Redesigning a Two-Helix Minibinder Against a PadR-Family Regulator: Worked Problems

The target is a bacterial DNA-binding transcriptional regulator of the PadR family, possibly a single domain of it: MNYMRTLKYAILGLLNREPLTGYDIAREFKKDLGEFWTATHSQIYPELKKLLAEGLIVFEVQISGEVLEKKLYSITGQGQKEFLTWLKKDEPMEPTPKDIFRLRMYFSNYMDSATRLQLLEHQLQQHKDRLSHLQTNMLRYDSVPPLESDTFGDYLVLDGAIIREKATIQWLENFIAYCRK
The binder is a minibinder of 63 residues, and its starting sequence is: MTKEELIERLEAELVASFKNYRAEEKLADENKGTPNAAYYKKQEYLAWRVYREVRRALWEARR

A model of the two together, with the target as the first chain:
């Protein structure tokens, strides 16, 4: 339960890899990072302002023009120290997230059979679609990236997400099979 | 080529590569859910990588 500025460390981690514009950072939260960690434009820019004020990042003007953002942010030595200290923390696993669908299925004996099957089949299709999406993302990798590369963590998290979707699909398929007996 | 000439070229390439990335992003969005979705998603990713490489090269050239 450390909601206080977890976005800070996501931004510092991105900037620890390379200098980025605010657009570049927002794109990370829309694309690859956003598969697992959400943040909106309205959350990102205020955080950049705070990080500047704290001396954890700096910026320089990249290019004048309307096509690209002017400010290119980079991490400072102090920002890197704070990021690396946070990164090494060994904290207990977080509690299982709430899941409304799981709660509904927990009480599913109070549903008629047709309604229960319809809900299960709709969830199953959504998870299959998500698995297909994640597997399409996996096509960017020819092999497991080197351990020291910036892409190893991206690969590792994506691989785990695929495994979890496959497991959820199997659970739903088993449940549907029970209901059809 | 002088440092100033290299920087000027990289600045032009940065703009061009960003525009190309945005065009590929639009194509990927337009083809979401079609049989061509995977192809355009990969083209967007490759265009993004080119833009990032140019950005990094410009940043390094200014050091």
């Amino acid at each position: 339960m450390n909601y206080m500025r977890t976005l800070k460390y996501a931004i510092l981690g991105l900037l620890n890899r390379e200098p980025l514009t605010g657009y570049d950072i927002a794109r990370e939260f829309k694309k690859d990072l956003g598969e697992f960690w959400t943040a909106t434009h309205s959350q990102i820019y205020p955080e950049l302002k705070k990080l500047l004020a704290e001396g954890l990042i700096v910026f320089e003007v990249q290019i004048s023009g309307e096509v690209l953002e002017k400010k290119l942010y980079s991490i400072t030595g102090q920002g890197q120290k704070e990021f690396l200290t946070w990164l090494k923390k060994d904290e207990p696993m977080e509690p299982t997230p709430k899941d409304i669908f799981r709660l509904r299925m927990y009480f599913s004996n109070y549903m008629d059979s047709a309604t229960r099957l319809q809900l299960l089949e709709h969830q199953l299709q959504q998870h299959k679609d998500r698995l297909s999406h994640l597997q399409t993302n996996m096509l960017r990798y020819d092999s497991v990236p080197p351990l020291e590369s910036d892409t190893f963590g991206d690969y590792l998290v994506l691989d785990g997400a695929i495994i979890r979707e496959k497991a959820t699909i199997q659970w739903l398929e088993n449940f549907i099979a029970y209901c059809r007996k | 080529m002088t440092k100033e000439e290299l920087i000027e070229r990289l600045e032009a390439e940065l703009v061009a590569s960003f525009k190309n990335y945005r065009a590929e992003e639009k194509l990927a969005d337009e083809n979401k859910g079609t049989p061509n979705a995977a192809y355009y998603k990969k083209q967007e990713y490759l265009a993004w990588r080119v833009y990032r490489e140019v950005r990094r090269a410009l940043w390094e050239a200014r050091r």

Every effect on binding described here is a computer's prediction, and the structures are modelled too; nothing was measured, and whether any of these designs really binds is unknown.

The site on the target mixes charge and grease. A helix offers Tyr23, Asp24, Arg27 and Lys31, with Glu18 and Pro19 in the loop before it. Strand residues Glu60 and Leu72 lie close by, as does a loop running through Gln62, Ile63, Val67 and Leu68. A second helix brings Asn137 and Arg140. The binder answers with two helices. From helix 1, Glu11, Leu14, Phe18, Lys19 and Tyr21 reach mainly the 62–68 loop, Tyr23 and Arg27. From helix 2, Lys41, Glu44, Tyr45, Trp48, Tyr51, Arg52, Arg55, Arg56, Trp59 and Arg62 cover the rest, and Arg63 follows in the closing loop. Each candidate below is compared with the best design so far, which at first is the starting design.

Problem 1. A candidate carries p.Ala37Asp/p.Tyr45Trp, both in helix 2 of the binder. Ala37 has no steady contact with the target, while Tyr45 lies against the target's Arg140. What happens when both change?

Solution. The pair is predicted to be beneficial, and it becomes the best design so far. Trp45 still lies against Arg140, and Asp37 still touches nothing steadily. Elsewhere, binder Arg62 gains packing on Gln62, and Lys41 loses its hydrogen bond to Asn137. A larger aromatic face over Arg140 may help, but the two mutations are not separated.

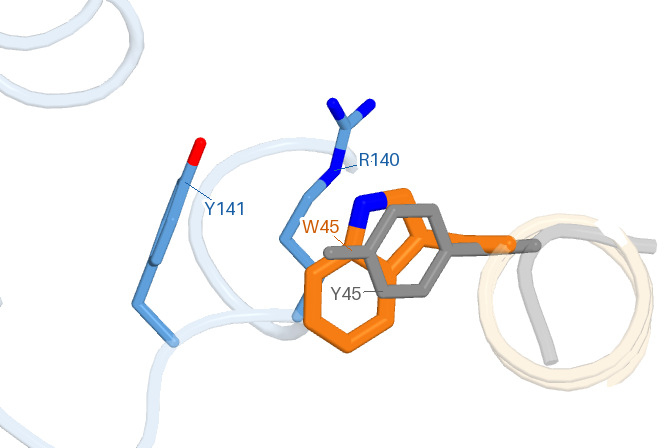
Close-up of p.Tyr45Trp with target residues Arg140 and Tyr141; the old side chain is gray, the new one orange and the target blue. The close-ups each come from a single predicted structure, whose polar contacts are dashed; the discussion ignores those that don't recur across predictions.

Problem 2. The next candidate has p.Phe18Tyr/p.Arg62Lys. Phe18, in helix 1, nestles among the target's Tyr23, Val67 and Leu68. Arg62, near the end of helix 2, packs on Gln62 and hydrogen-bonds to its backbone. Can these close relatives stand in?

Solution. The pair is predicted to be strongly deleterious, so it is set aside. The model finds no trustworthy placement for the new residues, so their contacts cannot be read. One possible reason is that tyrosine brings a polar hydroxyl into a largely greasy contact; the share owed to Lys62 is unknown.

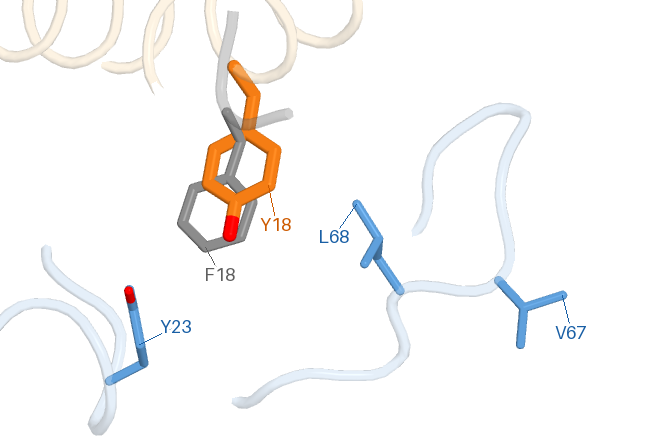
Close-up of p.Phe18Tyr with target residues Tyr23, Val67 and Leu68.

Problem 3. Now take p.Glu11Ile/p.Glu25Arg, both in helix 1. Glu11 packs on the target's Ile63, and Glu25 only grazes Tyr23. Does a greasy residue at 11, with a reversed charge at 25, improve the fit?

Solution. This candidate is predicted to be strongly deleterious and is not kept. No reliable pose emerges. Arg25 would add positive charge on a side of the target that already holds Arg27 and Lys30, which may count against it, but Ile11 could be equally to blame.

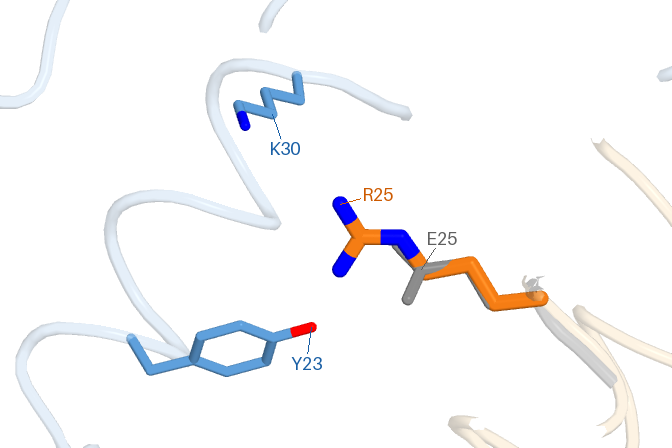
Close-up of p.Glu25Arg, with the variant laid onto the earlier design's pose, and target residues Tyr23 and Lys30.

Problem 4. Here the mutations are p.Lys42Tyr/p.Tyr51Leu, in helix 2. Lys42 makes only marginal contact with the target's Leu139 and Asp142. Tyr51 hydrogen-bonds to Asp24 and packs on both Asp24 and Leu68. What follows from the exchange?

Solution. It is predicted to be strongly deleterious, and the best design so far stands. The modelled complex is too uncertain to show what the new side chains touch. Leucine can still be greasy beside Leu68, but its side chain cannot hydrogen-bond to Asp24, a likely part of the loss.

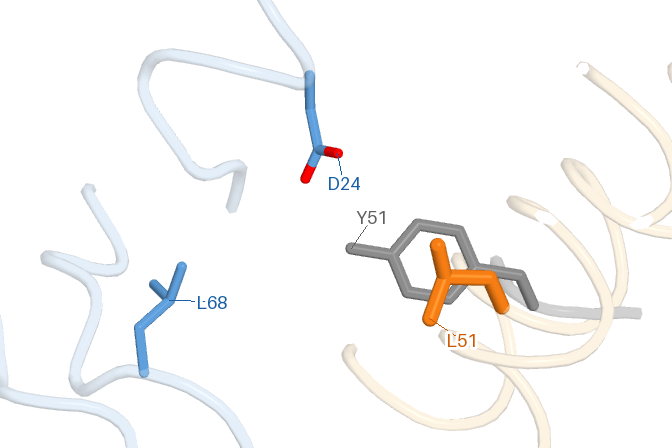
Close-up of p.Tyr51Leu with target residues Asp24 and Leu68.

Problem 5. Consider p.Arg55Ile/p.Arg62Asn, in helix 2. Arg55 forms salt bridges with the target's Glu18 and Asp24, hydrogen-bonds to the backbone of Pro19 and packs on Leu72. Arg62 packs on Gln62 and hydrogen-bonds to its backbone. Can the binder spare both arginines?

Solution. Losing both is predicted to be strongly deleterious, and the candidate is dropped. The new contacts cannot be read with confidence. Isoleucine might suit Leu72, yet it offers nothing polar to Glu18, Asp24 or the Pro19 backbone, which probably matters here.

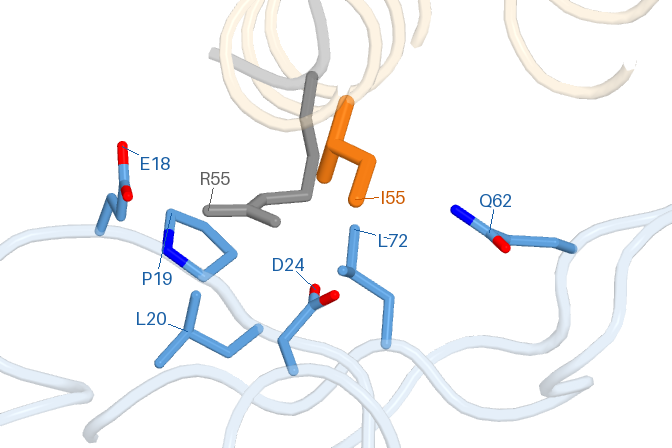
Close-up of p.Arg55Ile with target residues Glu18, Pro19, Leu20, Asp24, Gln62 and Leu72.

Problem 6. This candidate combines p.Trp48Tyr/p.Arg55Phe/p.Trp59Ile along helix 2. Trp48 packs on the target's Asp24 and Arg27, Arg55 has the contacts just described, and Trp59 packs on Pro19 and Leu72. How does the triple change fare?

Solution. It is predicted to be strongly deleterious and goes no further. Again the model commits to no clear pose. Two tryptophans give way to smaller side chains and one arginine loses its charge, so both surface and charge pairing probably suffer; which change costs most cannot be told.

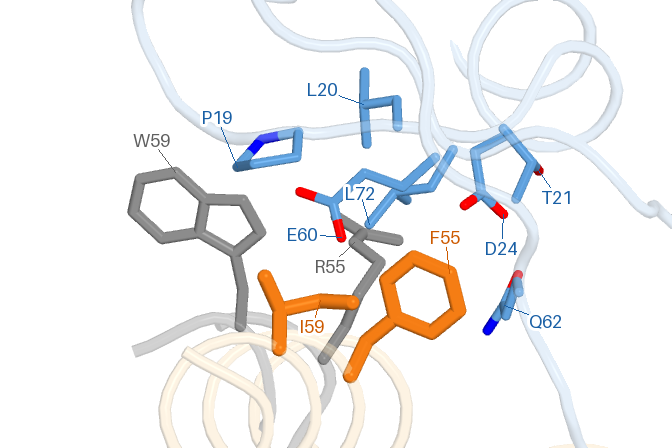
Close-up of p.Arg55Phe and p.Trp59Ile with target residues Pro19, Leu20, Thr21, Asp24, Glu60, Gln62 and Leu72.

Problem 7. Position 11 returns in p.Glu11Gln/p.Arg63His. Glu11, in helix 1, packs on the target's Ile63, and Arg63, in the closing loop, forms a salt bridge with Glu60. What does this softer pair of changes do?

Solution. The pair is predicted to be beneficial and becomes the best design so far. Gln11 still packs on Ile63, and His63 hydrogen-bonds to Glu60. Binder Arg62 turns from Gln62 to a salt bridge with Glu60, while Val15 now packs on Gly65 and Leu14 lets go of Ile63. Shedding a charge beside greasy Ile63 may help, though His63 arrives at the same time.

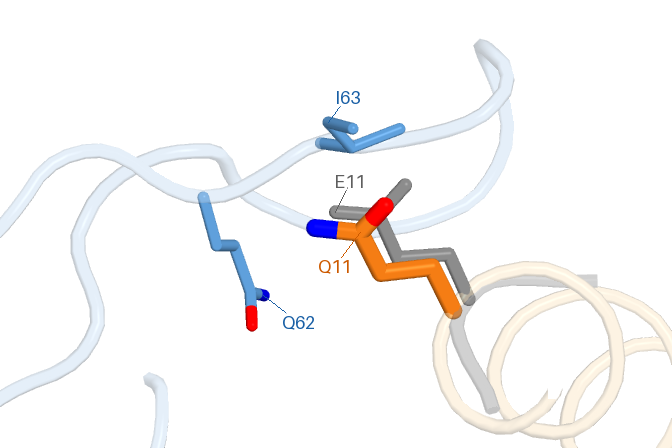
Close-up of p.Glu11Gln with target residues Gln62 and Ile63.

Problem 8. A candidate has p.Gln11Glu/p.Phe18Ile/p.Glu44Asp. Gln11 packs on the target's Ile63, Phe18 on Tyr23, Val67 and Leu68, and Glu44, in helix 2, pairs with Arg27 and Lys31. Does the interface tolerate all three?

Solution. The trio is predicted to be strongly deleterious, so the best design so far is unchanged. Asp44 keeps both salt bridges, but Glu11 merely skims Ser64 and Ile18 holds no steady contact. Leu14, Val15 and Lys19 also lose packing on the loop, despite new charge pairs from Glu25 and Lys42. The likeliest weakness is the lost greasy contact along helix 1.

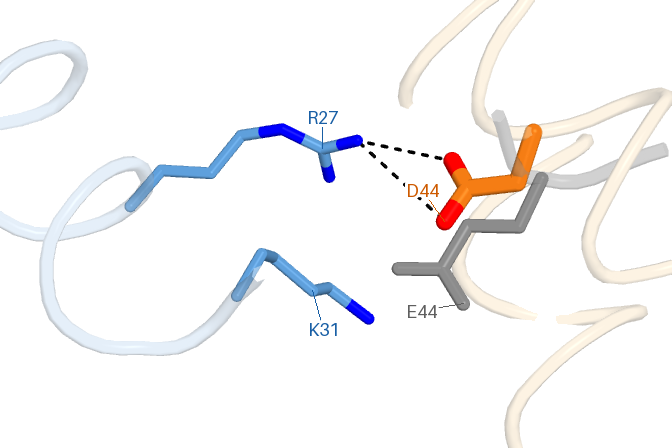
Close-up of p.Glu44Asp with target residues Arg27 and Lys31.

Problem 9. Next comes p.Lys19Glu/p.Lys42Thr. Lys19, in helix 1, packs on the target's Val67, and Lys42, in helix 2, has no steady contact in the best design so far. Do these charge changes matter?

Solution. They are predicted to be deleterious, though less severely than most losing candidates so far, and they are not adopted. Glu19 still packs on Val67 and Thr42 touches nothing steadily. The one listed loss is Val15's packing on Gly65, and the contacts do not really explain the result.

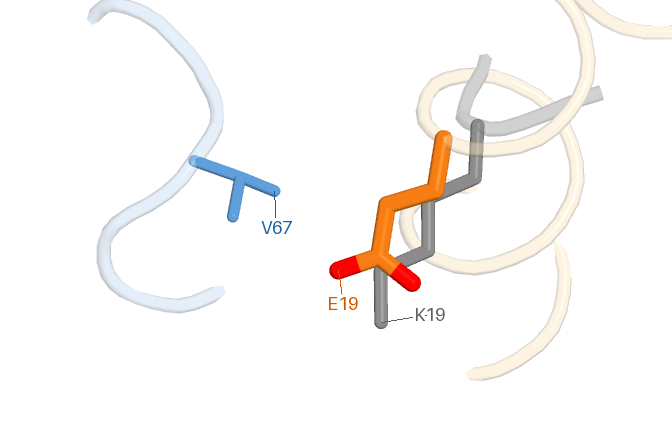
Close-up of p.Lys19Glu with target residue Val67.

Problem 10. Three helix 1 residues change together: p.Leu14Phe/p.Val15Phe/p.Phe18Val. Leu14 packs on the target's Leu68, Val15 on Gly65, and Phe18 on Tyr23, Val67 and Leu68. Can the bulk be moved from 18 to 14 and 15?

Solution. The rearrangement is predicted to be strongly deleterious and is rejected. Phe14 packs on Gln62 and Val67, Phe15 on Glu66, and Val18 on Val67 alone. Gln11 and Lys19 lose their packing, and Arg55 its salt bridge with Glu18. Valine is probably too small to fill phenylalanine's place, though the two new phenylalanines may disturb the fit as well.

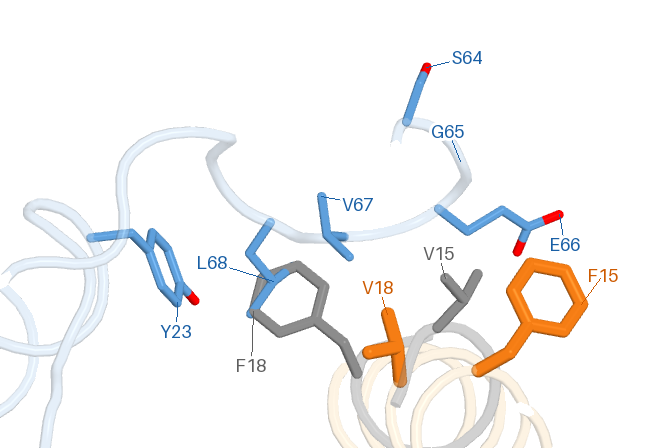
Close-up of p.Phe18Val and p.Val15Phe with target residues Tyr23, Ser64, Gly65, Glu66, Val67 and Leu68.

Problem 11. Now p.Leu14Phe/p.Arg56Tyr/p.His63Asn. Leu14 packs on the target's Leu68, Arg56, in helix 2, forms salt bridges with Glu18 and Asp150, and His63 hydrogen-bonds to Glu60. What becomes of these contacts?

Solution. The combination is predicted to be strongly deleterious and is left behind. Phe14 shifts to Ser64, Tyr56 packs on Glu18 and Pro19, and Asn63 hardly reaches Glu60. Gln11, Val15 and Lys19 lose their packing, while Lys42 and Trp45 gain contacts that do not make up for it. Tyrosine has no positive charge to offer Glu18 and Asp150, a plausible part of the cost.

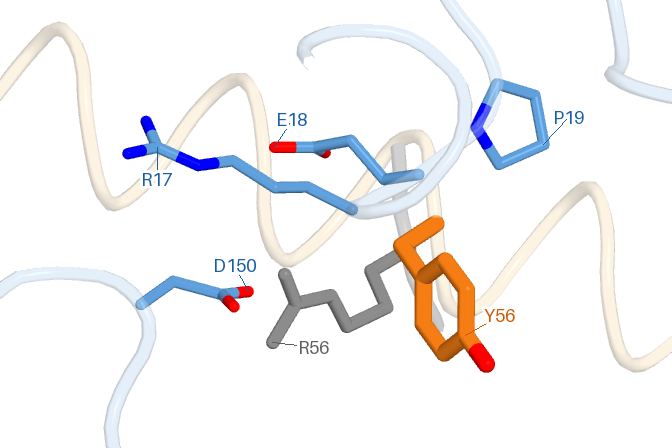
Close-up of p.Arg56Tyr with target residues Arg17, Glu18, Pro19 and Asp150.

Problem 12. Two helix 2 residues change in p.Ala38Gln/p.Arg52Glu. Ala38 makes slight contact with the target's Thr136. Arg52 packs on Glu18 and forms a salt bridge with it. What does a reversed charge at 52 bring?

Solution. The pair is predicted to be strongly deleterious, and the best design so far remains. No dependable pose is available. Glu52 would set a negative charge near the target's negative Glu18, so repulsion is a reasonable inference, although Gln38 may contribute.

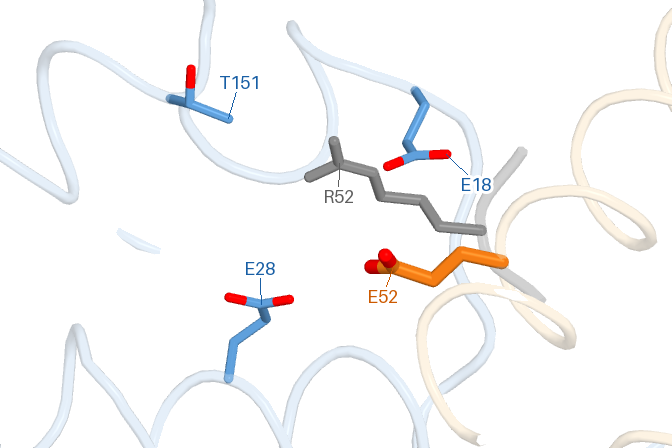
Close-up of p.Arg52Glu with target residues Glu18, Glu28 and Thr151.

Problem 13. This candidate has p.Val15Thr/p.Trp48Asn/p.Arg56Asn. Val15 packs on the target's Gly65, Trp48 on Asp24 and Arg27, and Arg56 forms salt bridges with Glu18 and Asp150. Are smaller, polar side chains adequate?

Solution. They are predicted to be strongly deleterious, so none is carried forward. Thr15 has no steady contact, Asn48 packs on and hydrogen-bonds to Arg27 but leaves Asp24, and Asn56 hydrogen-bonds to Glu18. Gln11, Phe18 and Lys19 lose packing too, and Arg52 ends up near the like-charged Arg27. Asparagine probably cannot replace tryptophan's broad aromatic surface.

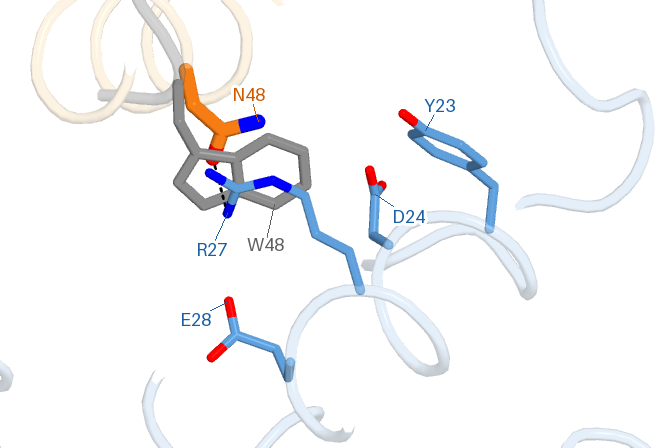
Close-up of p.Trp48Asn with target residues Tyr23, Asp24, Arg27 and Glu28.

Problem 14. Consider p.Val15Ile/p.Lys41Asn/p.Arg55Gln. Val15 packs on the target's Gly65. Lys41, in helix 2, hydrogen-bonds to His133 and packs on Thr136. Arg55 forms salt bridges with Glu18 and Asp24 and hydrogen-bonds to the Pro19 backbone. What is the net effect?

Solution. The trio is predicted to be beneficial and becomes the best design so far. Ile15 packs on Ser64 and Gly65, Asn41 packs on Thr136 and hydrogen-bonds to Asn137 and Arg140, and Gln55 packs on Leu72. Arg52 now pairs with Asp24 and hydrogen-bonds to the Pro19 backbone, and Trp48 hydrogen-bonds to Glu28. Arg52 thus seems to take over work that Arg55 did, which may be why losing that charge is tolerated.

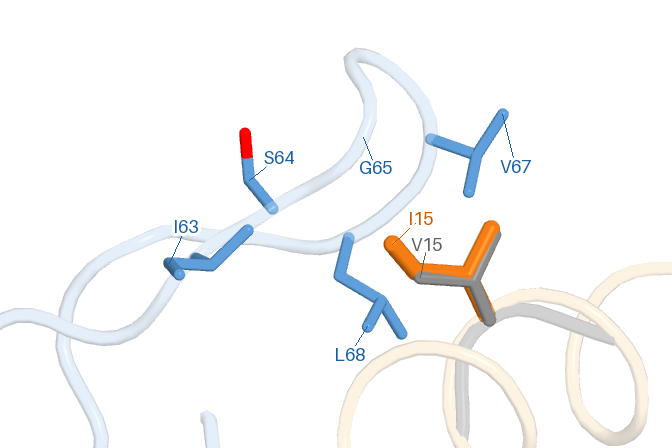
Close-up of p.Val15Ile with target residues Ile63, Ser64, Gly65, Val67 and Leu68.

Problem 15. A candidate brings p.Glu25Trp/p.Trp48Phe. Glu25, in helix 1, lightly brushes the target's Tyr23 and Lys30. Trp48 packs on Asp24 and Arg27 and hydrogen-bonds to Glu28. Does it pay to put the larger aromatic at 25?

Solution. The swap is predicted to be strongly deleterious and is discarded. The new arrangement cannot be modelled with confidence. Phenylalanine is smaller than tryptophan and its side chain cannot hydrogen-bond to Glu28, which may explain part of the loss; bulky Trp25 may account for some of it too.

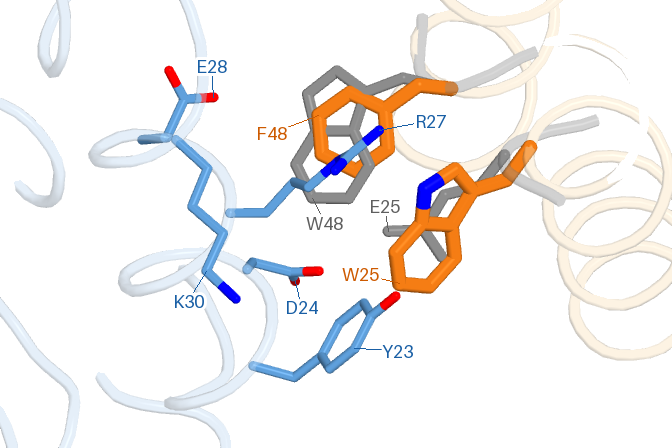
Close-up of p.Trp48Phe and p.Glu25Trp with target residues Tyr23, Asp24, Arg27, Glu28 and Lys30.

Problem 16. Here are p.Gln11Met/p.Tyr21Lys, both in helix 1. Gln11 packs on the target's Ile63. Tyr21 packs on Tyr23 and Arg27 and hydrogen-bonds to Arg27. How does the interface respond?

Solution. The pair is predicted to be strongly deleterious and is not retained. The new contacts stay unresolved. Lys21 would put a positive charge close to the target's positive Arg27 and give up an aromatic ring, a likely handicap, while the effect of Met11 is not isolated.

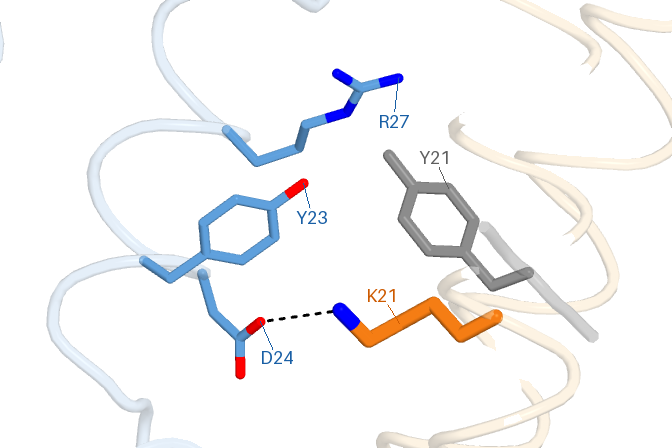
Close-up of p.Tyr21Lys with target residues Tyr23, Asp24 and Arg27.

Problem 17. Finally, p.Phe18Pro/p.Arg52Lys. Phe18 packs on the target's Tyr23, Val67 and Leu68. Arg52 forms salt bridges with Glu18 and Asp24 and hydrogen-bonds to the Pro19 backbone. Is the kept charge at 52 enough?

Solution. The pair is predicted to be deleterious, by a plain rather than a large margin, and the best design so far stays in place. Pro18 has no steady contact. Lys52 packs on Glu18 and Leu20 and pairs with Glu18 and Glu28, but gives up Asp24. Gln11, Leu14 and Ile15 all lose packing. Proline tends to break helices, which fits this loosening of helix 1.

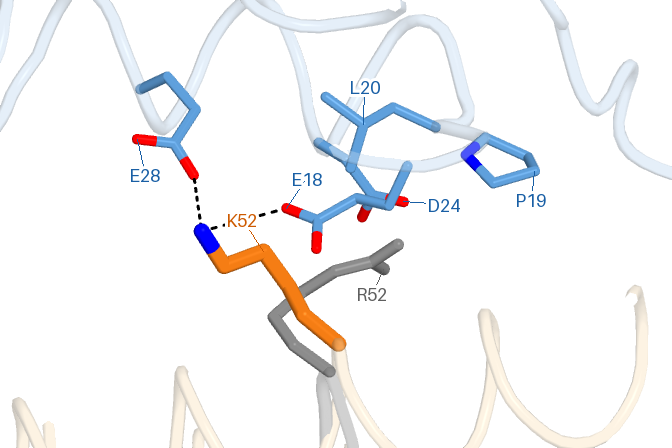
Close-up of p.Arg52Lys with target residues Glu18, Pro19, Leu20, Asp24 and Glu28.

The overall best is therefore the candidate from Problem 14, which carries Gln11, Ile15, Asp37, Asn41, Trp45, Gln55 and His63. Against the starting design, it is predicted to be strongly beneficial: MTKEELIERLQAELIASFKNYRAEEKLADENKGTPNDAYYNKQEWLAWRVYREVQRALWEARH

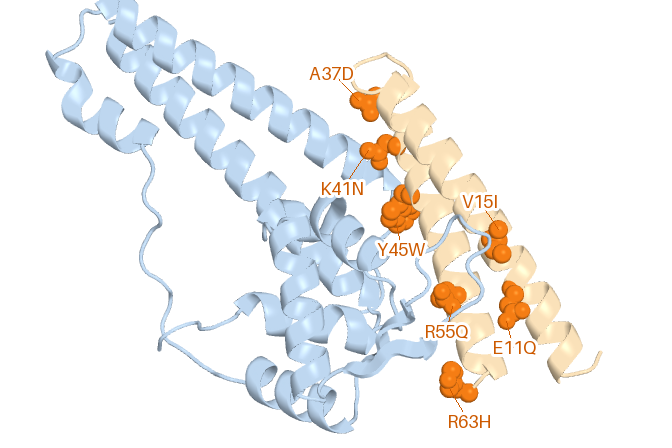
The whole final complex, with the target pale blue, the binder pale orange, and the side chains that differ from the start shown as orange spheres.

What does this target want from a binder? Every candidate joined at least two mutations, so these lessons describe what the predictions favor, not proven effects of single residues.

On helix 1, they favor phenylalanine at 18, against Tyr23, Val67 and Leu68; tyrosine, isoleucine, valine and proline all appear in losing candidates. Leucine at 14 and a medium-sized greasy residue at 15 (isoleucine in the final design) suit the 64–68 loop, whereas phenylalanine at either position and threonine at 15 appear only in losing ones. Glutamine is favored at 11 over glutamate, isoleucine and methionine, and tyrosine at 21 serves Tyr23 and Arg27.

On helix 2, the predictions favor tryptophan at 48 and 59 and tyrosine at 51 for broad contact, with tryptophan at 45 over Arg140. Arginine at 52 and 56 answers the acidic Glu18, and at 52 also Asp24. Position 55 accepts glutamine once Arg52 covers Asp24, but isoleucine and phenylalanine there travel with losses. An acid at 44 matches Arg27 and Lys31. Arginine at 62 and histidine at 63 both reach Glu60.

The things to avoid are negative charge facing Glu18, added positive charge near Arg27, and shrinking the large aromatics. The evidence is thinnest at 19, 25, 38 and 42, where the original residues are simply the safer choice.